Reading a nanobody interface on a short-chain dehydrogenase, one mutation at a time

The target is an NAD(P)-dependent dehydrogenase from Bacteroidota, a member of the short-chain alcohol dehydrogenase family, whose enzymes use a nicotinamide cofactor to oxidize or reduce their substrates. The sequence used here may be only one domain of the protein. The binder is a nanobody, a single antibody domain that meets its target mostly through three loops, CDR1 to CDR3. Every structure and every outcome below was computed, not measured: the rankings come from a model's own score of the interface, and whether any of these designs really binds is unknown.

Target sequence: MNKFEGKTIFITGGTSGIGKATAKEFLDQGAKVIFTSRKQENVEKTEKELGENAKGFVSDAGKWQDIENLTSKLTNHTDQVDVLFVNAGFAGFSPVTETTQEEWDNQFNTLAKGGFFTAQKTLPLMKEGSNIIFNASIVTDMAMDGGAVYSAAKSAVKHISKSYANELKGNKIRVNSISPGPIGTNFYNEAGLPDEQKENMKEQIKQQVPMRRFGEAKEIAKTVAFLASDDASYITGHDIQVDGGMVQL

Starting nanobody sequence: QVQLVESVGGLVQPGDSLRLSCAASGPNGGFAYMAWFRQVPGKEREFVSHIAWNGSTVYADSVEGRFTISRDSAKRTVYLQMNTLAPEDTAAYYCAAVQYVSPGSWYSPEYDSWGQGTLVTVSS

Predicted complex (target, then binder):
């Protein structure tokens, strides 16, 4: 499988979870991968794990100074970006009655503002036939207790994807988003929980998800690679739910 | 950064009850999870209980039915009510918390804030 031979992939938040699994998928398909992390130690660890075709640098999508420098940092690694996966981020939770301005700013600065300007700063390296995938979430299509700000920020990301698709159609750059449902990146190695409690958590997901399981990060990664490939050449401006049926069923 | 401080533990008799509290200070905002762990010297730290932002609770089998986790969001405090204590519950008890989780680890939190621990001794 060499669908991405000679291609360069840029992934934000590439040292864990969906981002790392996506880096692995593109590498397995012959690509070179450039990725970011907030911590140099995670960059070094991930480069060692992924091999010589993966190179990383420190950048925090929630920090404007890092975003402002992104184009120059990318130019040090490559002349061209063929695929951008806008993935960096994390979720905060609070009841609407207790949400703070700090939580609000952290969520929007990282997810919405950071996602928007990451794409903008990468565009100078993207040519005809390139594409962008934004990581949204099923929370853009359903309410979740405690998730008001996270869901709002991800809804902004989903619309940002649509706006980029519209404005870049004349450049022959496709832009799509994915909306993951419940994903377990360390399904069997989670923080100190007994095996029995891991089974209780699996049962809770089984009751909420039509396919009766967590998705795996690699299942998201394969969908990202599909959207980035010529097999998806007539797909742009779309959001694909990868959620075991949770939103629709 | 978030700092967590547990209440003083104690020495109790088998069958007694004890309530631990853990107060958070530092950056404002909610917690995706707050939790209790415990550690017997020379053994690995083990999960006791957690409470999620929406009030959902999970307990280790060894304490289910005897321990109750709860929280007071206004005071940024998590509690562990420990009933019917047995010598096997003797351990250092640690509070843990996380404000923000990775979307891919939503249901399996990685705690990034830990208290200093408090000793609970149940006489043998």
């Amino acid at each position: 499988m060499n669908k991405f031979e000679g291609k360069t992939i840029f992934i934000t938040g590439g040292t864990s979870g969906i981002g790392k699994a996506t880096a692995k998928e593109f590498l397995d398909q012959g690509a070179k991968v450039i990725f970011t992390s907030r911590k140099q130690e995670n960059v070094e660890k991930t480069e060692k794990e992924l091999g010589e075709n993966a190179k990383g640098f420190v950048s925090d999508a929630g920090k404007w100074q890092d975003i402002e420098n992104l184009t120059s940092k990318l130019t040090n690694h490559t002349d061209q970006v063929d695929v951008l996966f806008v993935n960096a981020g994390f979720a905060g939770f609070s009841p609407v009655t207790e949400t703070t301005q700090e939580e609000w700013d952290n969520q929007f600065n990282t997810l919405a503002k950071g996602g928007f300007f990451t794409a903008q700063k990468t565009l100078p390296l993207m040519k005809e036939g390139s594409n962008i995938i934004f990581n949204a979430s099923i929370v853009t299509d359903m309410a979740m207790d405690g998730g008001a700000v996270y869901s709002a920020a991800k809804s902004a990301v989903k619309h940002i994807s649509k706006s980029y698709a519209n404005e870049l159609k004349g450049n022959k750059i496709r832009v799509n988003s994915i909306s993951p449902g419940p994903i377990g990146t360390n399904f069997y190695n989670e923080a100190g929980l007994p095996d029995e409690q891991k089974e209780n958590m699996k049962e809770q997901i089984k009751q909420q998800v039509p396919m009766r399981r967590f998705g795996e990060a690699k299942e998201i990664a394969k969908t990202v690679a599909f959207l980035a490939s010529d097999d998806a050449s007539y797909i742009t401006g779309h959001d694909i739910q990868v959620d075991g049926g949770m939103v629709q069923l | 950064q978030v700092q967590l401080v547990e209440s003083v533990g104690g020495l109790v008799q088998p069958g007694d009850s004890l309530r631990l509290s853990c107060a958070a200070s530092g950056p404002n905002g909610g917690f995706a999870y707050m939790a209790w762990f415990r550690q017997v010297p020379g053994k690995e730290r083990e999960f006791v209980s957690h409470i999620a932002w929406n009030g959902s609770t999970v307990y280790a089998d060894s304490v289910e039915g005897r321990f109750t986790i709860s929280r007071d969001s206004a005071k940024r405090t998590v509690y562990l009510q420990m009933n019917t204590l047995a010598p096997e519950d003797t351990a250092a008890y640690y509070c843990a918390a996380v404000q923000y989780v990775s979307p891919g680890s939503w249901y399996s939190p990685e705690y990034d804030s830990w208290g200093q621990g408090t000793l609970v001794t149940v006489s043998s």

Numbering runs sequentially along each chain, not by an antibody scheme. The modelled site on the target was built largely from loops, chiefly G89 to P95 and G181 to P194, with helix residues such as N106, Y150, Q197 and I205 around them. In the starting design, CDR3 did most of the work. Its Y100 lay against F90, A91 and G92 of the target and hydrogen-bonded to N106, W106 sat against F93, M144 and Y150, and Y107 rested on I205 and F214. CDR1 and CDR2 added contacts around F93, E102, D145 and Q197. Each mutant below was built on the running best and compared with it.

The first mutant was S108V, late in CDR3, where the serine packed against E190 of the target. Of the two, the running best and the S108V variant, the better predicted binder was neither, so the starting design stayed. In the model V108 left E190 and packed on F187. That is a reasonable move for a nonpolar side chain, but it brought no predicted advantage.

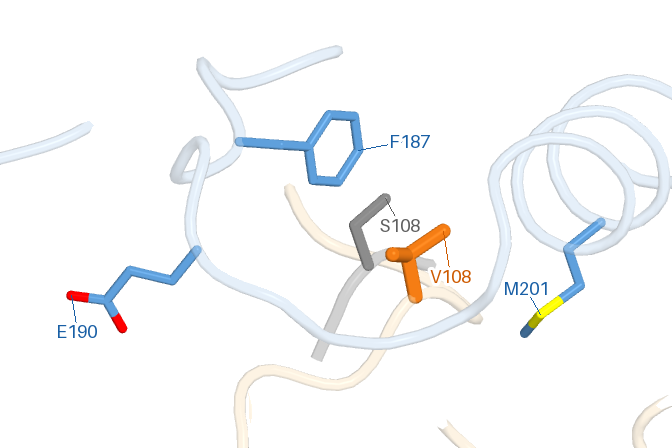
S108V, with the old side chain in gray, the new one in orange and the target's F187, E190 and M201 in blue. Dashes in these pictures mark polar contacts in a single prediction; the discussion ignores those that don't recur across predictions.

The second mutant put a much larger side chain at the same place, S108W, again replacing a serine that packed on E190. Within the binder, this change did not noticeably alter the predicted affinity for the target, and it was not carried forward. W108 covered F187, A191 and L193, so more nonpolar contact at this spot did not, by itself, improve the prediction.

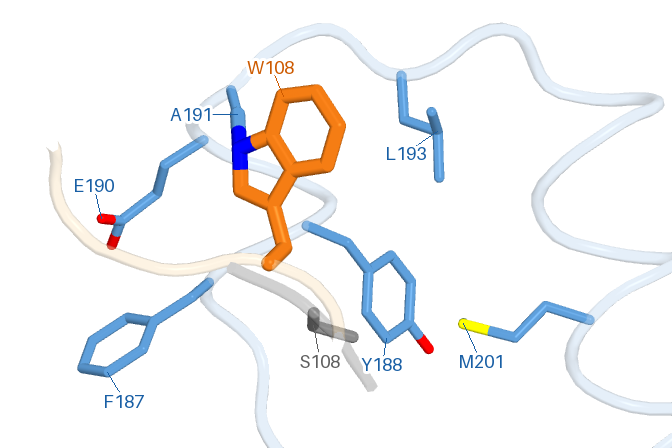
S108W, drawn with target residues F187, Y188, E190, A191, L193 and M201.

Next came A32P in CDR1, where the alanine packed on the target's F93. The way I see it, A32P was a large predicted loss for binding, and the alanine was kept. The model gave no trustworthy placement for the mutant, so there are no new contacts to read. Proline restricts the backbone, which may have disturbed the loop.

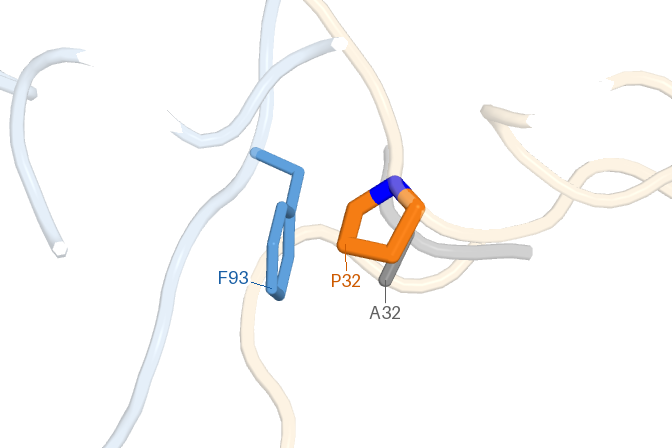
A32P, drawn with target residue F93.

Q99F followed, at the start of CDR3, where the glutamine sat only loosely near A91, G92 and F93 of the target. With Q99F, the binder likely ranked far below the running best, and Q99 stayed. Again the model could not settle on a placement, and the glutamine's slight contacts do not explain so large a drop.

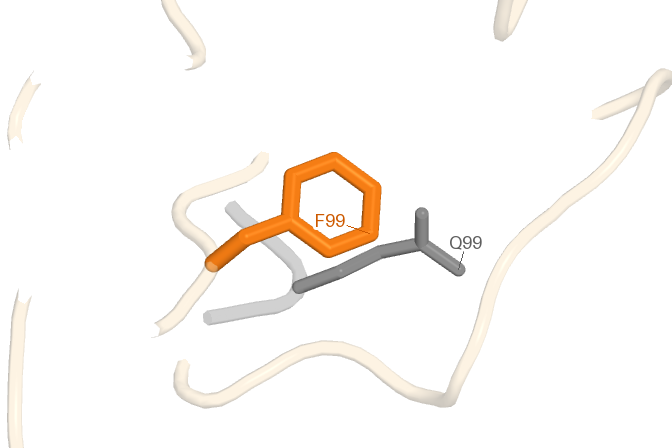
Q99F, with the variant laid onto the earlier design's pose and no target residue close enough to be drawn.

Its neighbor was changed in Y100E. The tyrosine packed on F90, A91 and G92 and hydrogen-bonded to N106. For the binder carrying Y100E, the predicted association was strongly disfavored relative to the running best, and the mutation was dropped. No reliable pose emerged. A likely reason is that glutamate brings a charge and no aromatic ring to a place where a ring had been lying on F90.

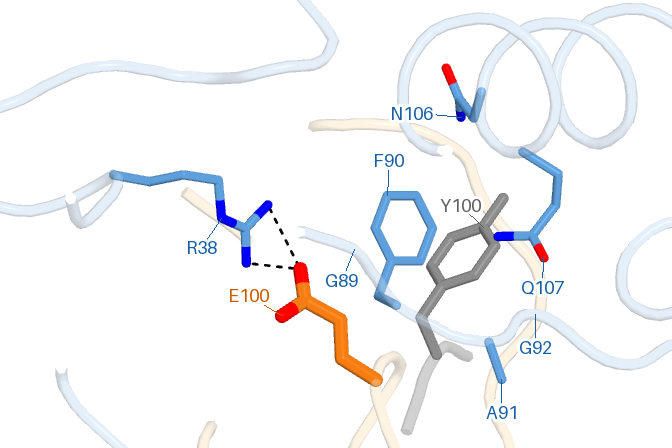
Y100E, drawn with target residues R38, G89, F90, A91, G92, N106 and Q107.

P103E changed the middle of CDR3, where the proline only grazed G89, F90 and Y150. Per the run, P103E appeared to boost binding, a plain predicted gain, and it became part of the running best. The binder's new E103 packed on those same three residues, hydrogen-bonded to Y150 and formed a salt bridge with the target's K154. Opposite charges probably account for much of the benefit, although the contact between V101 and F93 was lost.

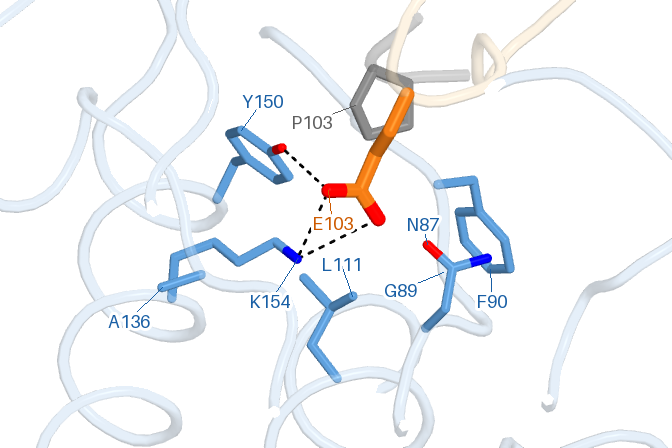
P103E, drawn with target residues N87, G89, F90, L111, A136, Y150 and K154.

With E103 in place, position 100 was changed again, this time as Y100I. The tyrosine still held F90, A91, G92 and N106, with its hydrogen bond to N106. Of the two, the better predicted binder was the running best, by a wide margin, so Y100 remained. Once more there was no dependable pose. Isoleucine is nonpolar but has neither the ring nor the hydroxyl, so greasiness alone was probably not enough here.

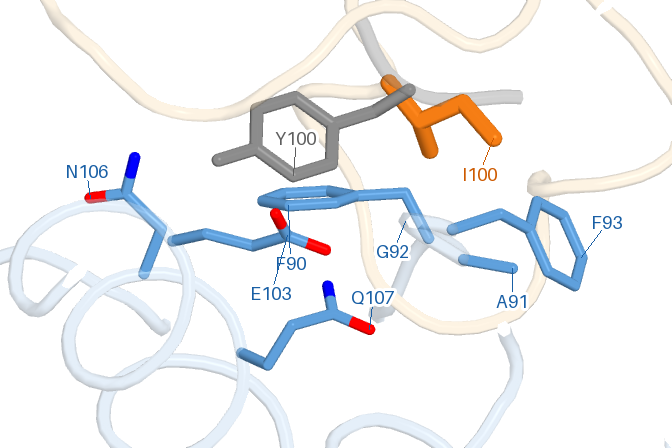
Y100I, laid onto the earlier design's pose and drawn with target residues F90, A91, G92, F93, E103, N106 and Q107.

E103F then tested the new glutamate, which was bonded to Y150 and K154 of the target. Within the binder, this change decreased the predicted affinity, plainly though not drastically, and E103 was kept. F103 packed on G89, F90, L111, Y150 and K154, a broader contact than before. But phenylalanine cannot form a salt bridge or a side-chain hydrogen bond, and that loss is the likely cost.

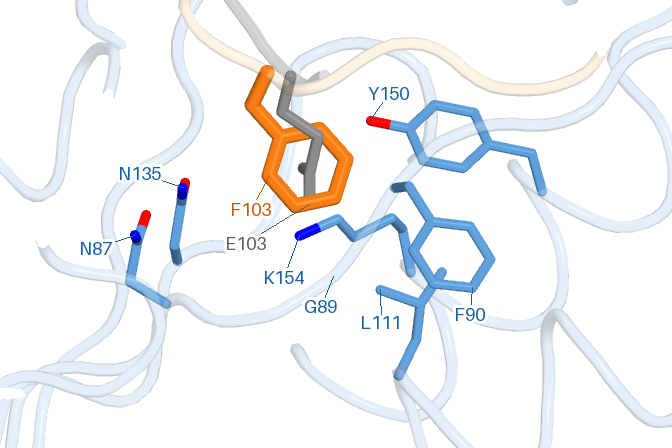
E103F, drawn with target residues N87, G89, F90, L111, N135, Y150 and K154.

Y111R sat at the far end of CDR3, where the tyrosine had no lasting contact with the target. The way I see it, Y111R was a large predicted loss for binding, and it was not kept. The model offered no reliable pose, and the interface contacts do not say why.

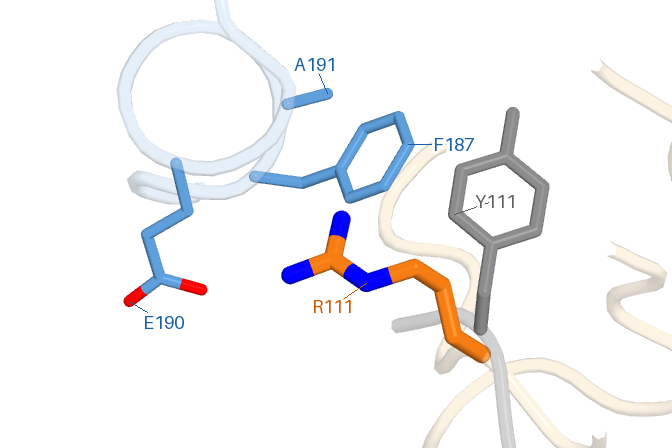
Y111R, drawn with target residues F187, E190 and A191.

In CDR2, Y59T replaced a tyrosine whose contact with L193, P194 and Q197 was slight. With Y59T, the binder likely ranked alongside the running best, which was left unchanged. T59 had no steady contact of its own. Since little was touching there to begin with, little was probably lost.

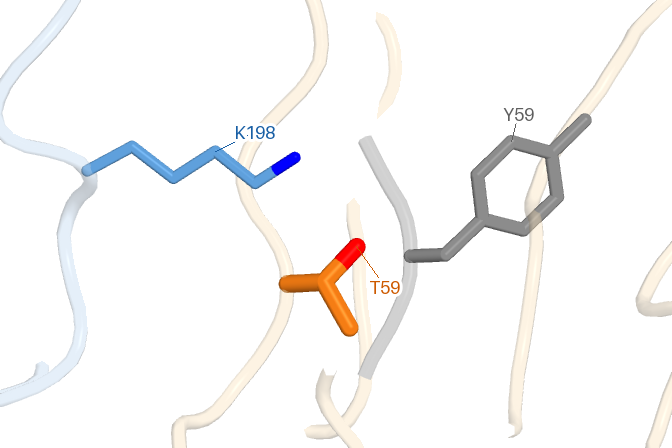
Y59T, drawn with target residue K198.

S108A returned to position 108, where the serine now only brushed N186 and F187. For the binder carrying S108A, the predicted association was favored over the running best, a plain gain, and the mutation was carried forward. A108 packed on Y188, and the whole pose shifted: F47 reached P194, D61 hydrogen-bonded to Q197 and V101 regained F93, while H50 lost Y188. A small nonpolar residue may suit this spot, but the shift makes it hard to credit the alanine's own contact.

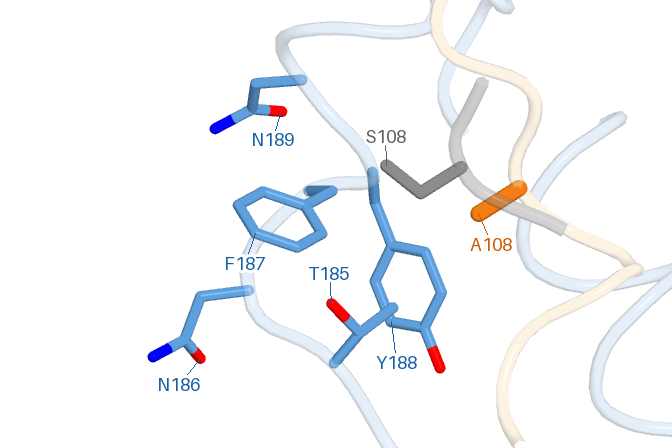
S108A, drawn with target residues T185, N186, F187, Y188 and N189.

G30R placed a long, positively charged side chain in CDR1, where the glycine had only a light touch on the target's E103. Per the run, G30R appeared to compromise binding severely, and G30 stayed. Yet R30 packed on S94 and E98 and made a salt bridge with E98. Elsewhere, hydrogen bonds from N28 to E102, S73 to E98 and G104 to I183 disappeared. The new salt bridge apparently did not make up for what was lost, though the contacts do not fully explain so large a fall.

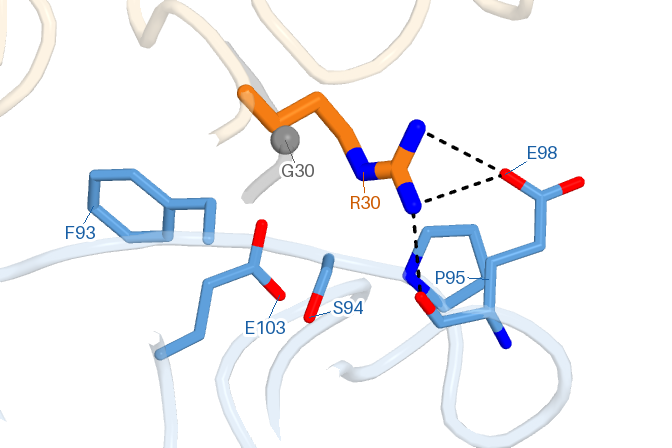
G30R, drawn with target residues F93, S94, P95, E98 and E103.

Y107I came next, in CDR3, where the tyrosine hydrogen-bonded to the backbone of I183 and packed on Y188, I205 and F214. Of the two, the better predicted binder was the running best, by a plain margin, so Y107 was retained. I107 still packed on I205 and F214, but lost Y188 and the bond to I183. Isoleucine has no hydroxyl to replace that bond, which is probably part of the cost.

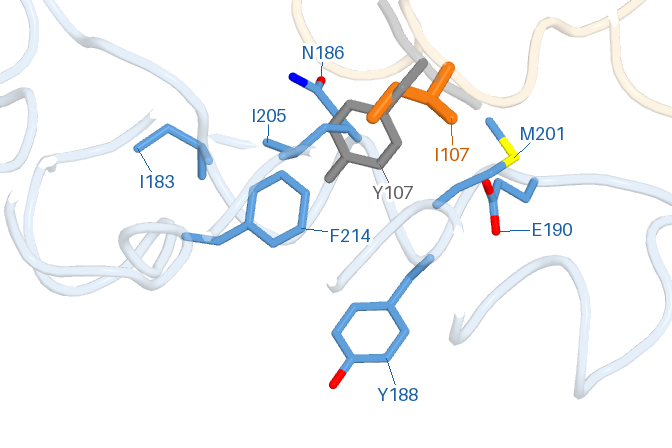
Y107I, drawn with target residues I183, N186, Y188, E190, M201, I205 and F214.

Y111F removed only the hydroxyl from a tyrosine that barely met A191. Within the binder, this change decreased the predicted affinity plainly, and Y111 was kept. F111 did pack on Y188, but hydrogen bonds from N28, D61 and S73 to the target were lost. Those lie away from the mutation, so the local contact does not explain the result.

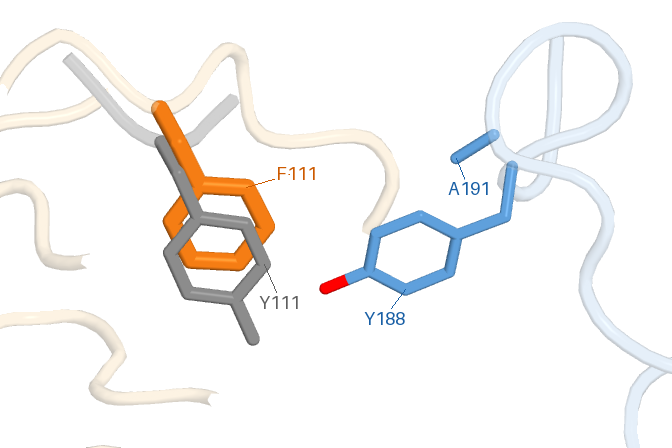
Y111F, drawn with target residues Y188 and A191.

The last mutant was G104Y, beside E103 in CDR3. The glycine had no side chain to offer, only a backbone-to-backbone hydrogen bond with I183. The way I see it, G104Y was a plain predicted gain for binding, and it was carried forward. Y104 kept that backbone bond, packed on I18, N135, S137, P180 and I183, and hydrogen-bonded to N135, K154 and the backbone of A136. An aromatic side chain with a polar hydroxyl probably suits this mix of nonpolar and polar neighbors.

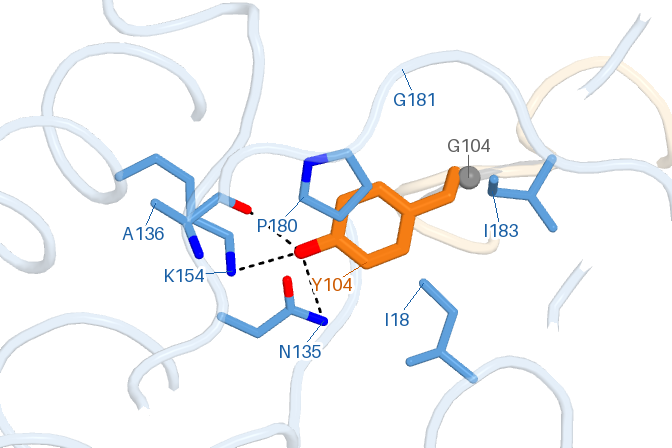
G104Y, drawn with target residues I18, N135, A136, K154, P180, G181 and I183.

The overall best design therefore carries P103E, S108A and G104Y, and it was predicted to be far better than the start.

Final nanobody sequence: QVQLVESVGGLVQPGDSLRLSCAASGPNGGFAYMAWFRQVPGKEREFVSHIAWNGSTVYADSVEGRFTISRDSAKRTVYLQMNTLAPEDTAAYYCAAVQYVSEYSWYAPEYDSWGQGTLVTVSS

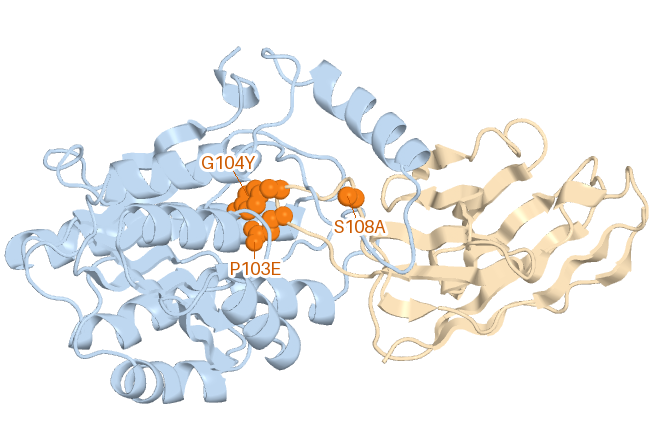
The whole final complex, with the target in pale blue, the binder in pale orange and the side chains that differ from the start as orange spheres.

What does this target want from a binder? The predictions favor a CDR3 that carries most of the interface. Position 100 seems to need its tyrosine, against F90 to G92 and N106, since both a charged and a nonpolar replacement failed badly. Position 103 favors a negative charge facing K154 and Y150; phenylalanine there was worse than glutamate, despite packing widely. Position 104 favors a large aromatic side chain with a hydroxyl, among I18, N135, K154 and P180, though only tyrosine was tried. Position 107 favors tyrosine over isoleucine, which kept some packing but lost a hydrogen bond.

Position 108 is more tolerant: valine and tryptophan changed little in the starting design, while alanine helped in a later one, so the background may matter as much as the residue. Position 59 tolerated threonine. The changes to avoid, on this evidence, are proline at 32, arginine at 30, phenylalanine at 99, and arginine or phenylalanine at 111. Several of these positions scarcely touch the target, so a quiet contact list is no license to mutate freely. Nor is a new contact a promise of better binding: G30R gained a salt bridge and E103F gained packing, and both were predicted to lose.